# Redesigning a minibinder for a phosphonate ABC transporter ATP-binding protein

The target is a phosphonate ABC transporter ATP-binding protein from Bacteroidota.

Target sequence: MTKKTVIDIEKVDIFQGNSLVLKEVDYKLQTGAFNYLIGETGSGKSSFLRSLYADVPILKGKAIVTDYDLINIKDKDIPFLRRSIGIVFQDFQLLFDRNLEENLLFVMKATGWKDKYKMADKVAELLHKTGLKNKGYKMPYQLSGGEQQRLGIARALVNDPLLILADEPTGNLDP

Starting binder sequence: MFTIIGPDYKAYVYPDKNGIVTVKLEYGGKLYNILIFLSKGLSKEEIKERVKKYIEKFVEELKQ

Predicted starting complex, target first:
């Protein structure tokens, strides 16, 4: 109870399509960790992330992410895995056709929230916690880059995830 | 496996065989977990150089 492993990967092969891109990966991460991912083009970062999120199957080894065994995960359980993981994307992937509140509501509806009053309360909470209080009516293009990042964080927090992954861009870190 | 010490940070760096580098970064009184995916086949010196550049960029972005 003092700590919990949220990623426990042992001898896992990561694929991009039919191509093996990372062989026999070992990685462990404990609860309460905020994990930043930085990757060079072609390095396998995106494939690794997609595998943790059950977009790409993991076929052998040990692969426990949050409370889910990805080797044996069933299609019906994938949405619950994904709710346990919050991702802050490198381009934030904000919905520029709607305001901040609607960006958060989209994720809530997509992940099974139904009570409109609880959803509104959560939106207010998330905007407040990320320094966007009273900005729910704004469109993403009205935000600074830092504010857009904070909206991306708020969206990642919608389902109170056990694991948060911040996917950092690599274009500005050219070696 | 090795340590990088900067002017205002300290990083413990653990590369693996896939070019995946686990970094535990101490900055501003906080601990950060960073996972860096590098190209394969880099020398130890190349890994250190690239990891240092990524860490310093990360630290600079925290200062915003």
């Amino acid at each position: 109870m003092t700590k919990k492993t949220v990623i426990d990967i042992e001898k896992v092969d990561i694929f991009q399509g039919n191509s093996l891109v990372l062989k026999e990966v070992d990685y462990k991460l404990q609860t309460g960790a905020f994990n930043y991912l930085i990757g060079e083009t072609g390095s396998g970062k995106s494939s690794f992330l997609r595998s943790l999120y059950a977009d790409v199957p993991i076929l052998k080894g040990k692969a426990i992410v949050t409370d889910y065994d990805l080797i044996n995960i069933k299609d019906k359980d994938i949405p619950f895995l994904r709710r346990s993981i919050g991702i802050v994307f490198q381009d934030f992937q904000l919905l520029f056709d709607r305001n901040l509140e609607e960006n958060l509501l989209f994720v809530m509806k997509a992940t099974g929230w139904k009570d409109k009053y609880k959803m509104a309360d959560k939106v207010a909470e998330l905007l407040h916690k990320t320094g966007l209080k009273n900005k729910g009516y704004k469109m993403p293009y009205q935000l600074s880059g830092g504010e857009q990042q904070r909206l991306g964080i708020a969206r990642a927090l919608v389902n109170d995830p056990l694991l948060i992954l911040a996917d950092e861009p690599t274009g500005n870190l050219d070696p | 496996m090795f340590t990088i010490i900067g002017p205002d940070y300290k990083a413990y760096v653990y590369p693996d065989k896939n070019g995946i580098v686990t970094v535990k970064l101490e900055y501003g009184g906080k601990l950060y977990n960073i996972l860096i995916f590098l190209s394969k086949g880099l020398s130890k010196e190349e890994i250190k150089e690239r990891v240092k550049k990524y860490i310093e960029k990360f630290v600079e972005e925290l200062k915003q």

All structures and binding effects described here are computed predictions, and none has been measured.

## Lys53Arg and Tyr54His

Both substitutions sit in the binder's helix. Lys53 has no steady target contact, while Tyr54 lies against target Ile38, Glu40 and Leu173, hydrogen bonding to Glu40 and the Leu173 backbone.

After these changes, the binder is predicted to hold the target more tightly than the starting design does, so this candidate becomes the parent sequence. His54 still meets target Ile38 and bonds to Glu40, and now touches Thr170. Arg53 grazes target Leu173 and Asp174. The smaller polar ring may fit better, though either substitution could be responsible.

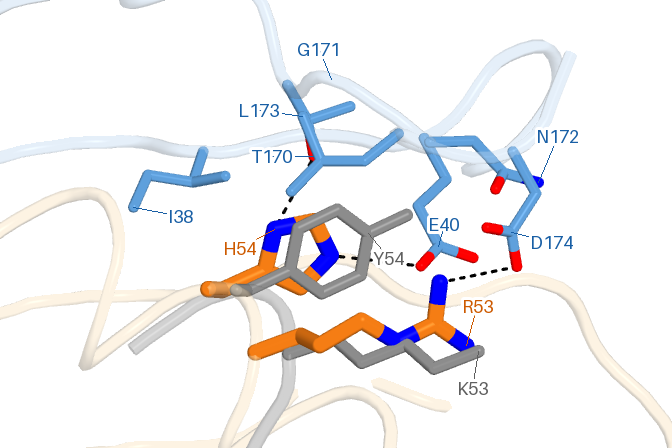
Tyr54His and Lys53Arg near target Ile38, Glu40, Thr170 and Leu173, with old side chains gray, new ones orange and target residues blue. In every panel, a dashed line is a polar contact in that particular model; only those that persist from model to model count as bonds in the text.

## Asn18His and Ile36Thr

The binder's loop residue Asn18 rests on target Leu22 and hydrogen bonds to the Lys23 backbone. Ile36, in the binder's fourth strand, brushes target Ile38.

Introducing this pair sharply decreases predicted affinity. The candidate has no reliable modelled placement, so contacts cannot explain the loss, though histidine may be a poor substitute for asparagine's compact amide.

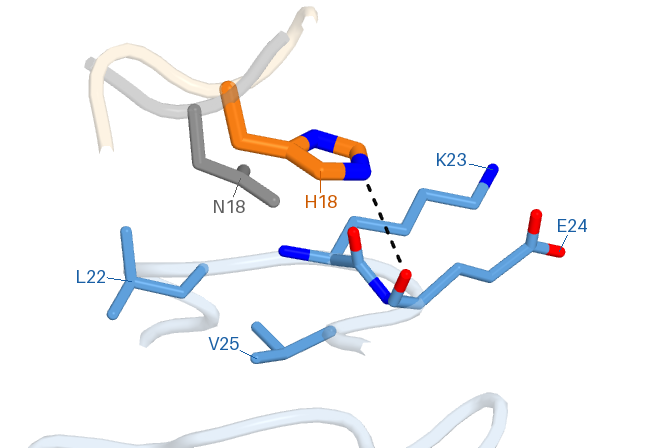
Asn18His beside target Leu22, Lys23, Glu24 and Val25.

## Asn18Asp and Leu35Tyr

Asn18, next to target Leu22 and Lys23, now changes along with Leu35. This fourth-strand leucine nestles against target Tyr27 and Phe48, and its backbone pairs with target Tyr36 and Ile38.

Where these substitutions are made, computed affinity falls steeply. Asp18 loses the hydrogen bond and only skims the target. Tyr35 keeps the backbone pairing but leaves Phe48, lying against target Tyr27, Leu29, Asn35 and Leu37. Tyrosine may be too large and polar for leucine's niche, and the loop's new charge may also hurt.

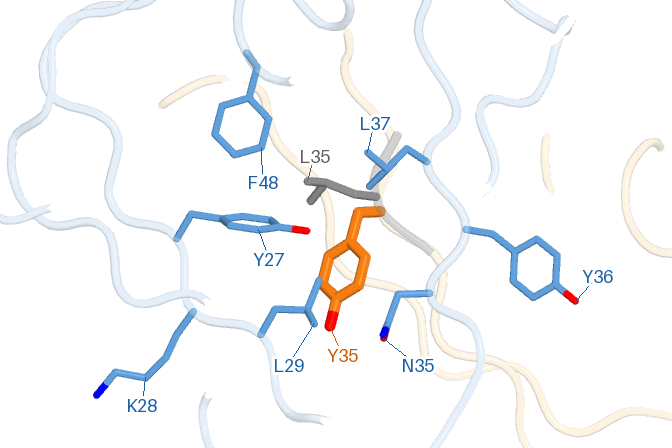
Leu35Tyr among target Tyr27, Leu29, Asn35, Leu37 and Phe48.

## Tyr32Trp and Asn33Glu

Earlier in the same binder strand, Tyr32 leans on target Tyr36. Asn33 touches target Ala33 and pairs with the Tyr36 backbone.

In simulations of the complex, this candidate is predicted to bind less favorably than the parent sequence. Both positions keep their links to target Tyr36, while Glu33 trades the Ala33 contact for a hydrogen bond to target Tyr27. Partly burying a charge may cost more than that bond repays, although the bulkier tryptophan is also a suspect.

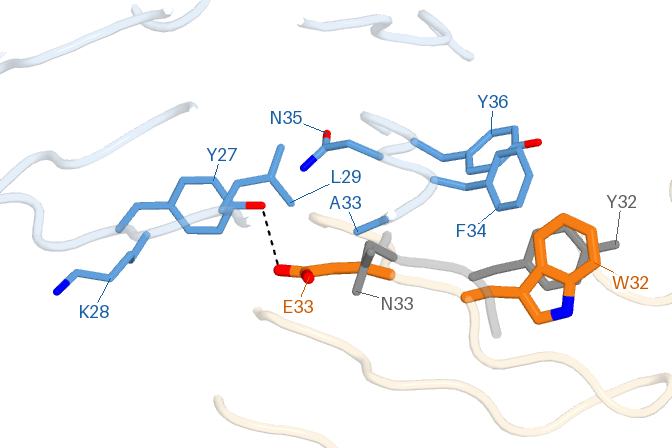
Asn33Glu and Tyr32Trp with target Tyr27, Ala33 and Tyr36.

## Leu35Met and Leu38Ala

Binder Leu35 sits against target Tyr27 and Phe48, and Leu38, in the loop after the strand, rests on target Glu40.

With both replaced, the binder is expected to grip more loosely than the parent sequence. Met35 keeps leucine's partners, but Ala38 hardly reaches target Glu40 and Ser43, and binder His54 settles against Glu40. The loss could reflect alanine's smaller surface or the cost of ordering a flexible methionine.

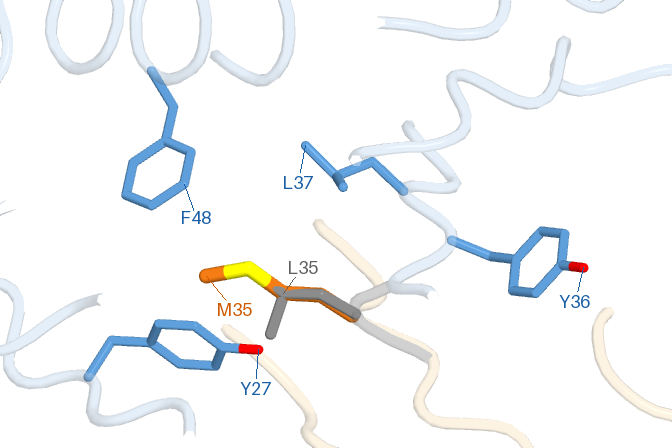
Leu35Met next to target Tyr27, Leu37 and Phe48.

## Arg50Tyr and Phe58Trp

On the binder's helix, Arg50 forms a salt bridge with target Glu40, and Phe58 meets target Tyr36.

These substitutions greatly reduce predicted affinity, and no trustworthy bound arrangement emerges. Tyrosine cannot supply arginine's charge and tryptophan needs extra room, but both explanations are conjecture.

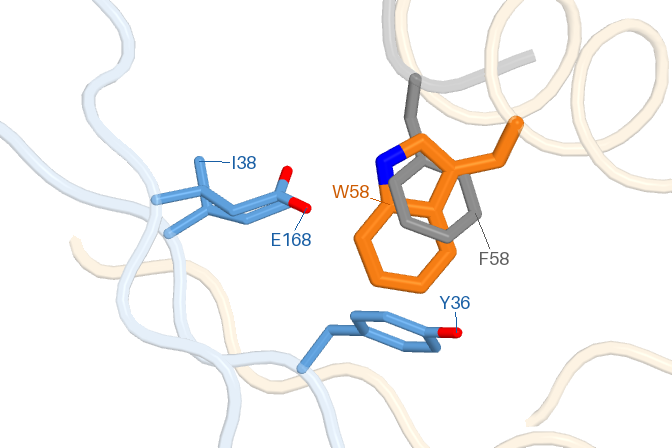
Phe58Trp near target Tyr36, Ile38 and Glu168.

## Ser43Pro and Glu61Arg

The binder's Ser43 lies in a loop with no lasting target contact. Its helix residue Glu61 puts a negative charge close to target Glu168.

With these changes, modelled affinity is preserved, and the parent sequence stays. Arg61 forms a salt bridge with target Glu168 and touches Pro169, while Pro43 finds no partner. Binder Lys17 also ends up near the similarly charged target Lys11. That repulsion or the proline may offset the bridge, or the bridge may be worth little.

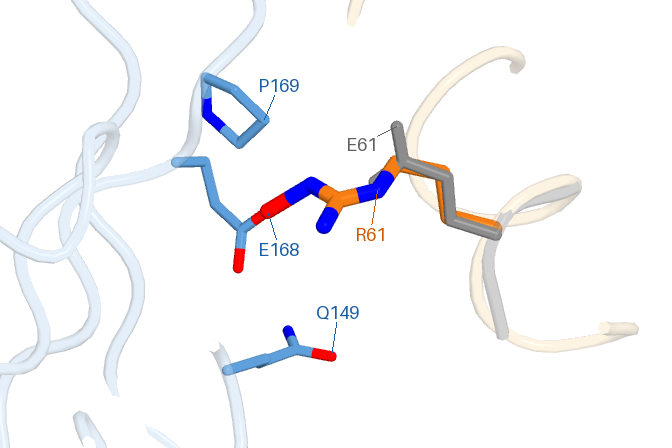
Glu61Arg with target Gln149, Glu168 and Pro169.

## Ile20Met and Glu61Arg

The charge reversal beside target Glu168 now comes with a change to Ile20, which contacts target Leu22 and Val25 from the binder's third strand.

In the modelled complex, this candidate binds more favorably than the parent sequence and takes its place. Arg61 again bridges to target Glu168, and Met20 keeps only Val25. Binder Lys17 gains a salt bridge with target Asp26, binder Arg50 reaches target Leu173, and target Leu37 now meets binder Leu35 instead of Phe37. Better charge pairing plausibly helps, but Arg61 brought no net gain alongside Pro43, so it cannot take sole credit.

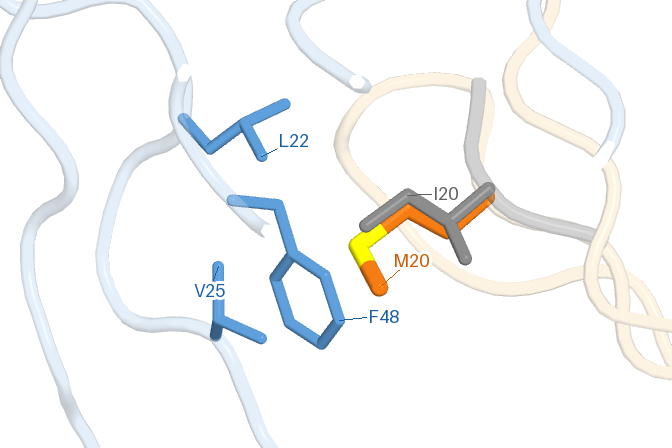
Ile20Met beside target Leu22, Val25 and Phe48.

## Asn33Trp and Phe37Lys

Binder Asn33 pairs with the backbone of target Tyr36. Farther along the strand, Phe37 fits against target Leu22, Lys45 and Phe48, while its backbone bonds to target Ile38, Glu40 and Ser43.

Introducing these substitutions severely lowers predicted affinity and leaves the binder's position uncertain. A charged lysine probably suits phenylalanine's largely hydrophobic site poorly, and tryptophan may crowd the paired strands.

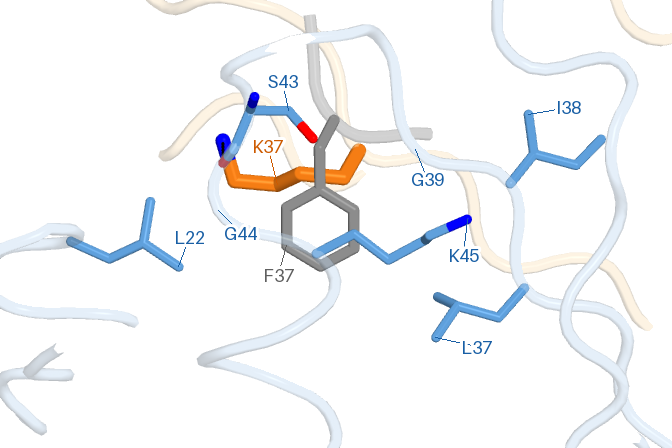
Phe37Lys among target Leu22, Leu37, Ser43 and Lys45.

## Asp16Leu and Ser39Asp

Asp16, in the binder's second strand, lightly touches target Asp26. The binder's loop residue Ser39 hydrogen bonds to target Glu40 through both backbone and side chain.

Computed affinity holds roughly steady, and neither change is kept. Leu16 grazes target Asp26 and Tyr27. Asp39 retains the backbone bond but sets its negative charge beside Glu40. New contacts, from binder Thr22 to target Tyr27 and binder Phe37 to target Gly44, may compensate, though binder Ile36 leaves target Ile38.

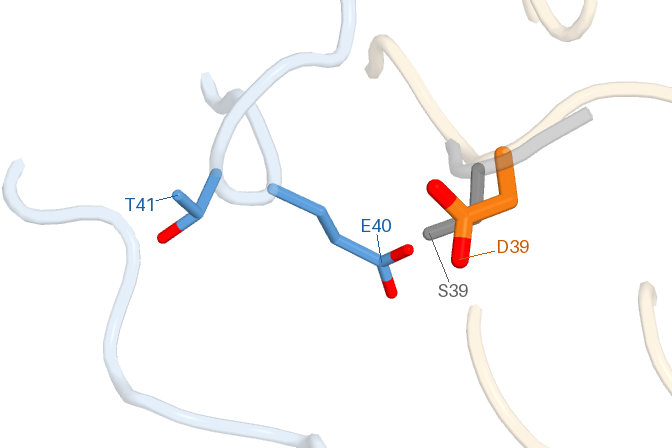
Ser39Asp next to target Glu40 and Thr41.

## Tyr27Phe and Ser39Asp

Ser39, the partner of target Glu40, changes again. With it goes the binder's own Tyr27, a third-strand residue without steady target contact.

In simulations, this candidate is predicted to bind about as favorably as the parent sequence, which is retained. Phe27 stays out of contact, and Asp39 again keeps its backbone bond to Glu40 despite the like charges. The repeat suggests that serine's hydroxyl is dispensable.

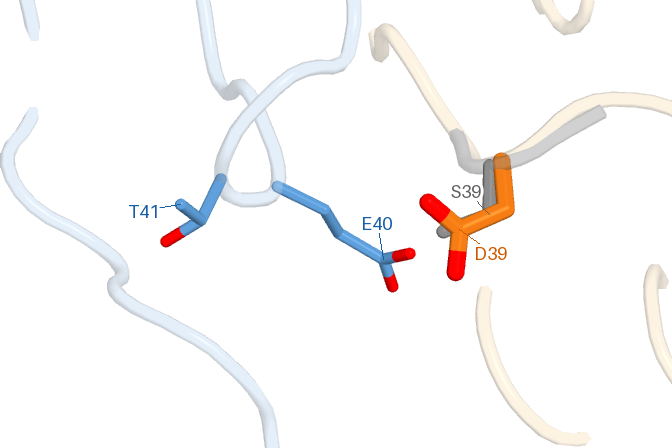
Ser39Asp alongside target Glu40 and Thr41.

## Gly19Asn and Leu42Arg

Gly19 and Leu42 occupy binder loops, and neither consistently touches the target.

After these substitutions, the binder is predicted to hold on about as tightly as before, and the parent sequence stands. Asn19 remains unengaged, while Arg42 forms a salt bridge with target Glu40. Binder Arg50 already pairs with that glutamate, so another positive charge may add little.

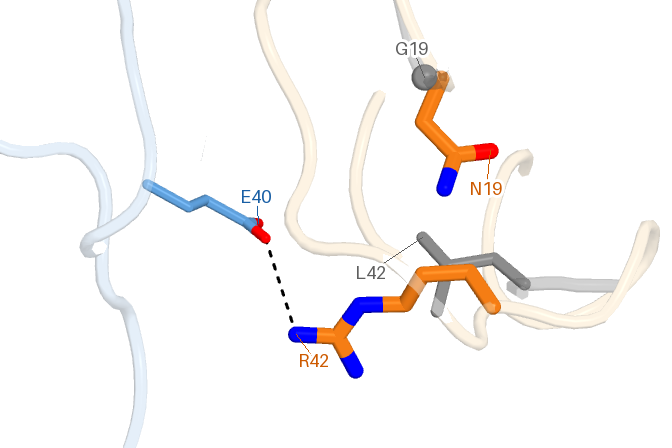
Leu42Arg and Gly19Asn, shown with target Glu40.

## Leu38Tyr and Arg61Lys

The binder's Leu38 lies against target Glu40, and its Arg61 bridges to target Glu168.

Replacing them cuts predicted affinity sharply. Tyr38 still meets Glu40, but Lys61 loses the bridge and merely brushes target Pro175. Among other shifts, binder Lys40 loses its hydrogen bond to the target's Val21 backbone. Lysine may lack arginine's reach, and tyrosine may displace the loop.

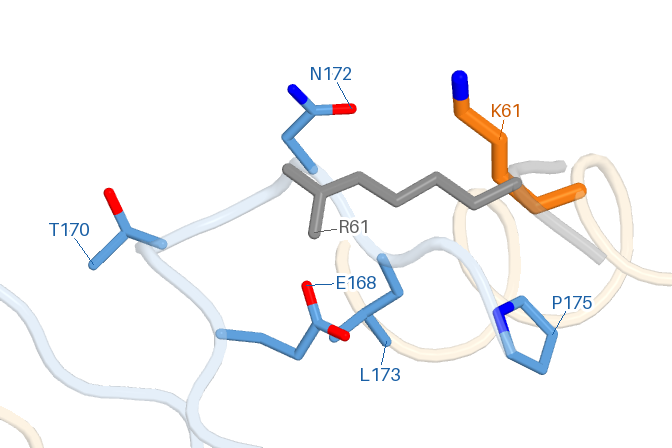
Arg61Lys near target Glu168, Leu173 and Pro175.

## Ile34Tyr and Phe37Thr

In the binder's fourth strand, Ile34 contacts target Tyr36 and Ile38, and Phe37 sits among target Leu22, Lys45 and Phe48.

Where both change, modelled affinity plunges. Tyr34 keeps the same partners. Thr37 preserves the backbone bonds and adds a hydrogen bond to target Ser43, but the ring's packing is gone, and binder Ser39 lets go of target Glu40. Strand pairing alone seems insufficient, although Tyr34 may share the blame.

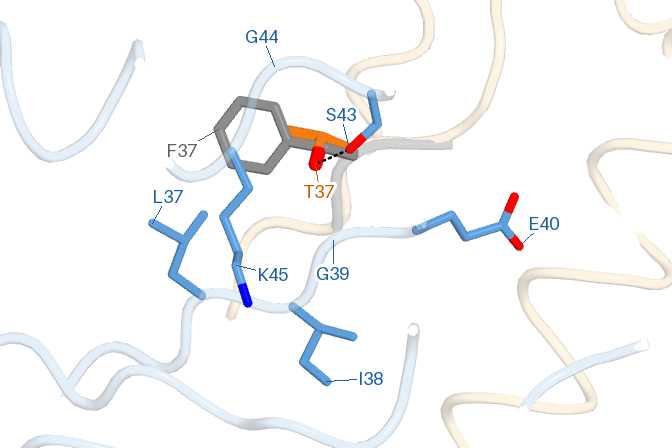
Phe37Thr with target Ile38, Glu40, Ser43 and Lys45.

## Lys17Tyr and Arg50Thr

Lys17, in the binder's second strand, bonds to the target's Glu24 backbone and bridges to Asp26. Binder Arg50 bridges to target Glu40 and touches Leu173.

This candidate is predicted to bind far less favorably than the parent sequence. Tyr17 and Thr50 only skim their acidic neighbors, and binder residues 37 to 39 lose contacts with target Glu40 and Ser43. Removing the positive charges is the likely cause, though their shares cannot be separated.

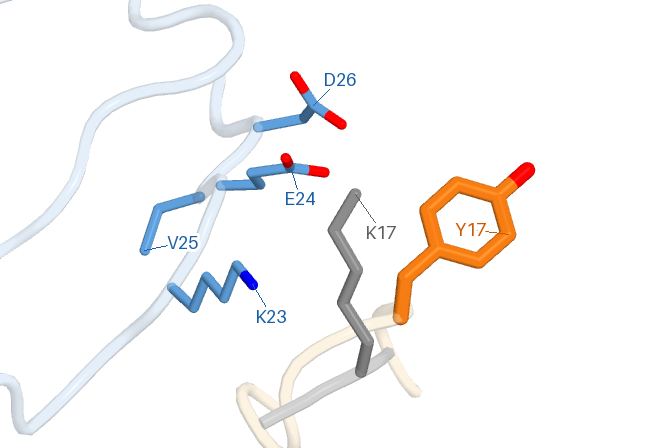
Lys17Tyr beside target Glu24, Val25 and Asp26.

## Lys48Arg and Arg53Lys

Both substitutions conserve charge on the binder's helix. Lys48 has no stable target partner, while Arg53 rests on target Leu173.

The expected grip is about as tight as that of the parent sequence, which stays. Arg48 makes no steady contact, Lys53 only grazes Leu173, and binder Arg50 adds packing against target Glu40. Close contact from position 53 appears to matter little.

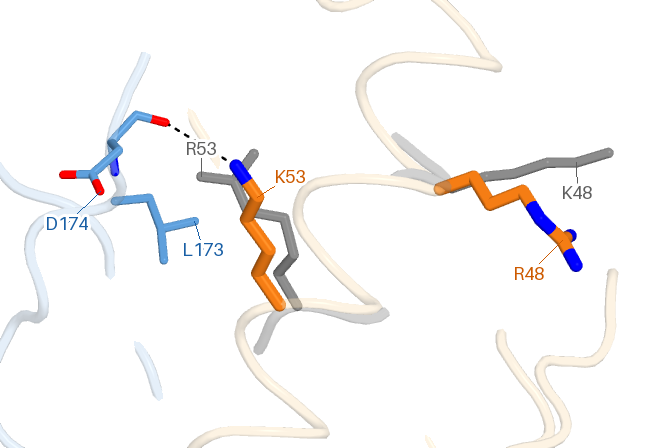
Arg53Lys and Lys48Arg, shown with target Leu173 and Asp174.

## Arg53Lys and Phe58Leu

Binder Arg53, on target Leu173, now changes together with Phe58, which lies against target Tyr36.

The pair leaves predicted affinity essentially unchanged and is not carried forward. Lys53 has no steady contact, while Leu58 meets target Tyr36 and Glu168. A hydrophobic side chain without a ring seems adequate at position 58.

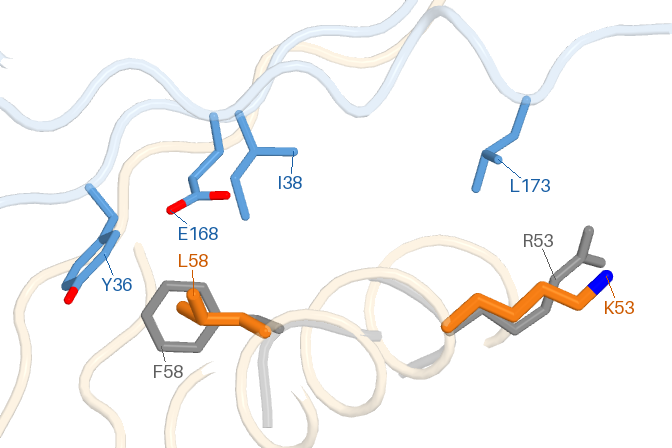
Phe58Leu and Arg53Lys with target Tyr36, Ile38, Glu168 and Leu173.

## Arg50His and Phe58Trp

Binder Arg50 pairs with target Glu40 and touches Leu173, while binder Phe58 contacts target Tyr36.

With these substitutions, computed affinity drops far below that of the parent sequence. His50 offers Glu40 only a hydrogen bond, Trp58 stays on Tyr36, and contacts shift along the binder's fourth strand. The lost salt bridge is a plausible cause, but Trp58 has only appeared alongside a loss of Arg50, so its bulk may contribute too.

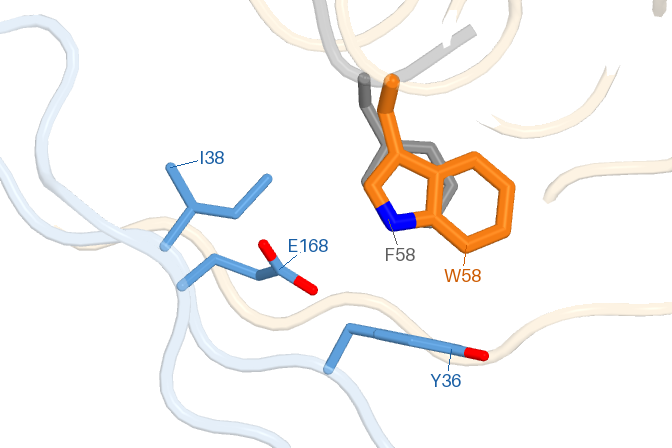
Phe58Trp beside target Tyr36, Ile38 and Glu168.

## The resulting binder

The best design carries Ile20Met, Lys53Arg, Tyr54His and Glu61Arg. It is predicted to bind far better than the starting design, with a confidently modelled interface.

Final sequence: MFTIIGPDYKAYVYPDKNGMVTVKLEYGGKLYNILIFLSKGLSKEEIKERVKRHIEKFVERLKQ

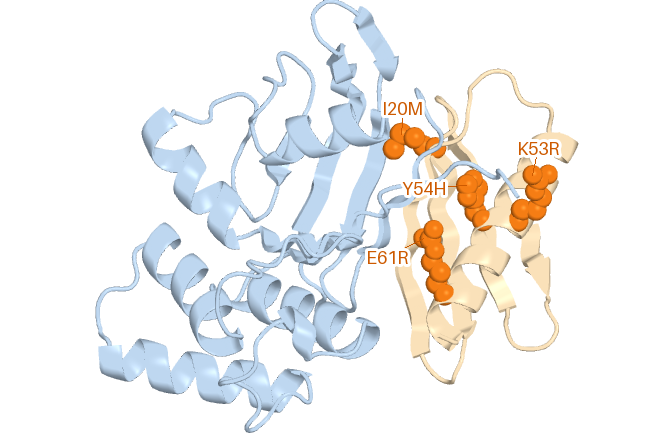
The whole final complex, with the target pale blue, the binder pale orange and the side chains of Met20, Arg53, His54 and Arg61 as orange spheres.

## What this target wants from a binder

The predictions favor a binder strand whose backbone, at positions 33, 35 and 37, pairs with target Tyr36, Ile38 and Glu40. Hydrophobic side chains support it, with Leu35 against target Tyr27 and Phe48, and Phe37 against target Leu22, Lys45 and Phe48. Nearby, the predictions favor Asn18 bonding to the target's Lys23 backbone and a nonpolar residue at 20 against target Val25.

Around that core, they favor positive charges facing the target's acids: Lys17 for Asp26, Arg50 for Glu40 and Arg61 for Glu168. Histidine at 54 both packs and hydrogen bonds, and either phenylalanine or leucine serves at 58. Binder positions 39 and 53 appear tolerant.

Because the substitutions come in pairs, individual warnings are inferences. Still, the predictions argue against small polar or charged residues at 37, tyrosine at 35, tryptophan at 58, and replacing Asn18, Leu38 or the salt-bridging Lys17, Arg50 and Arg61.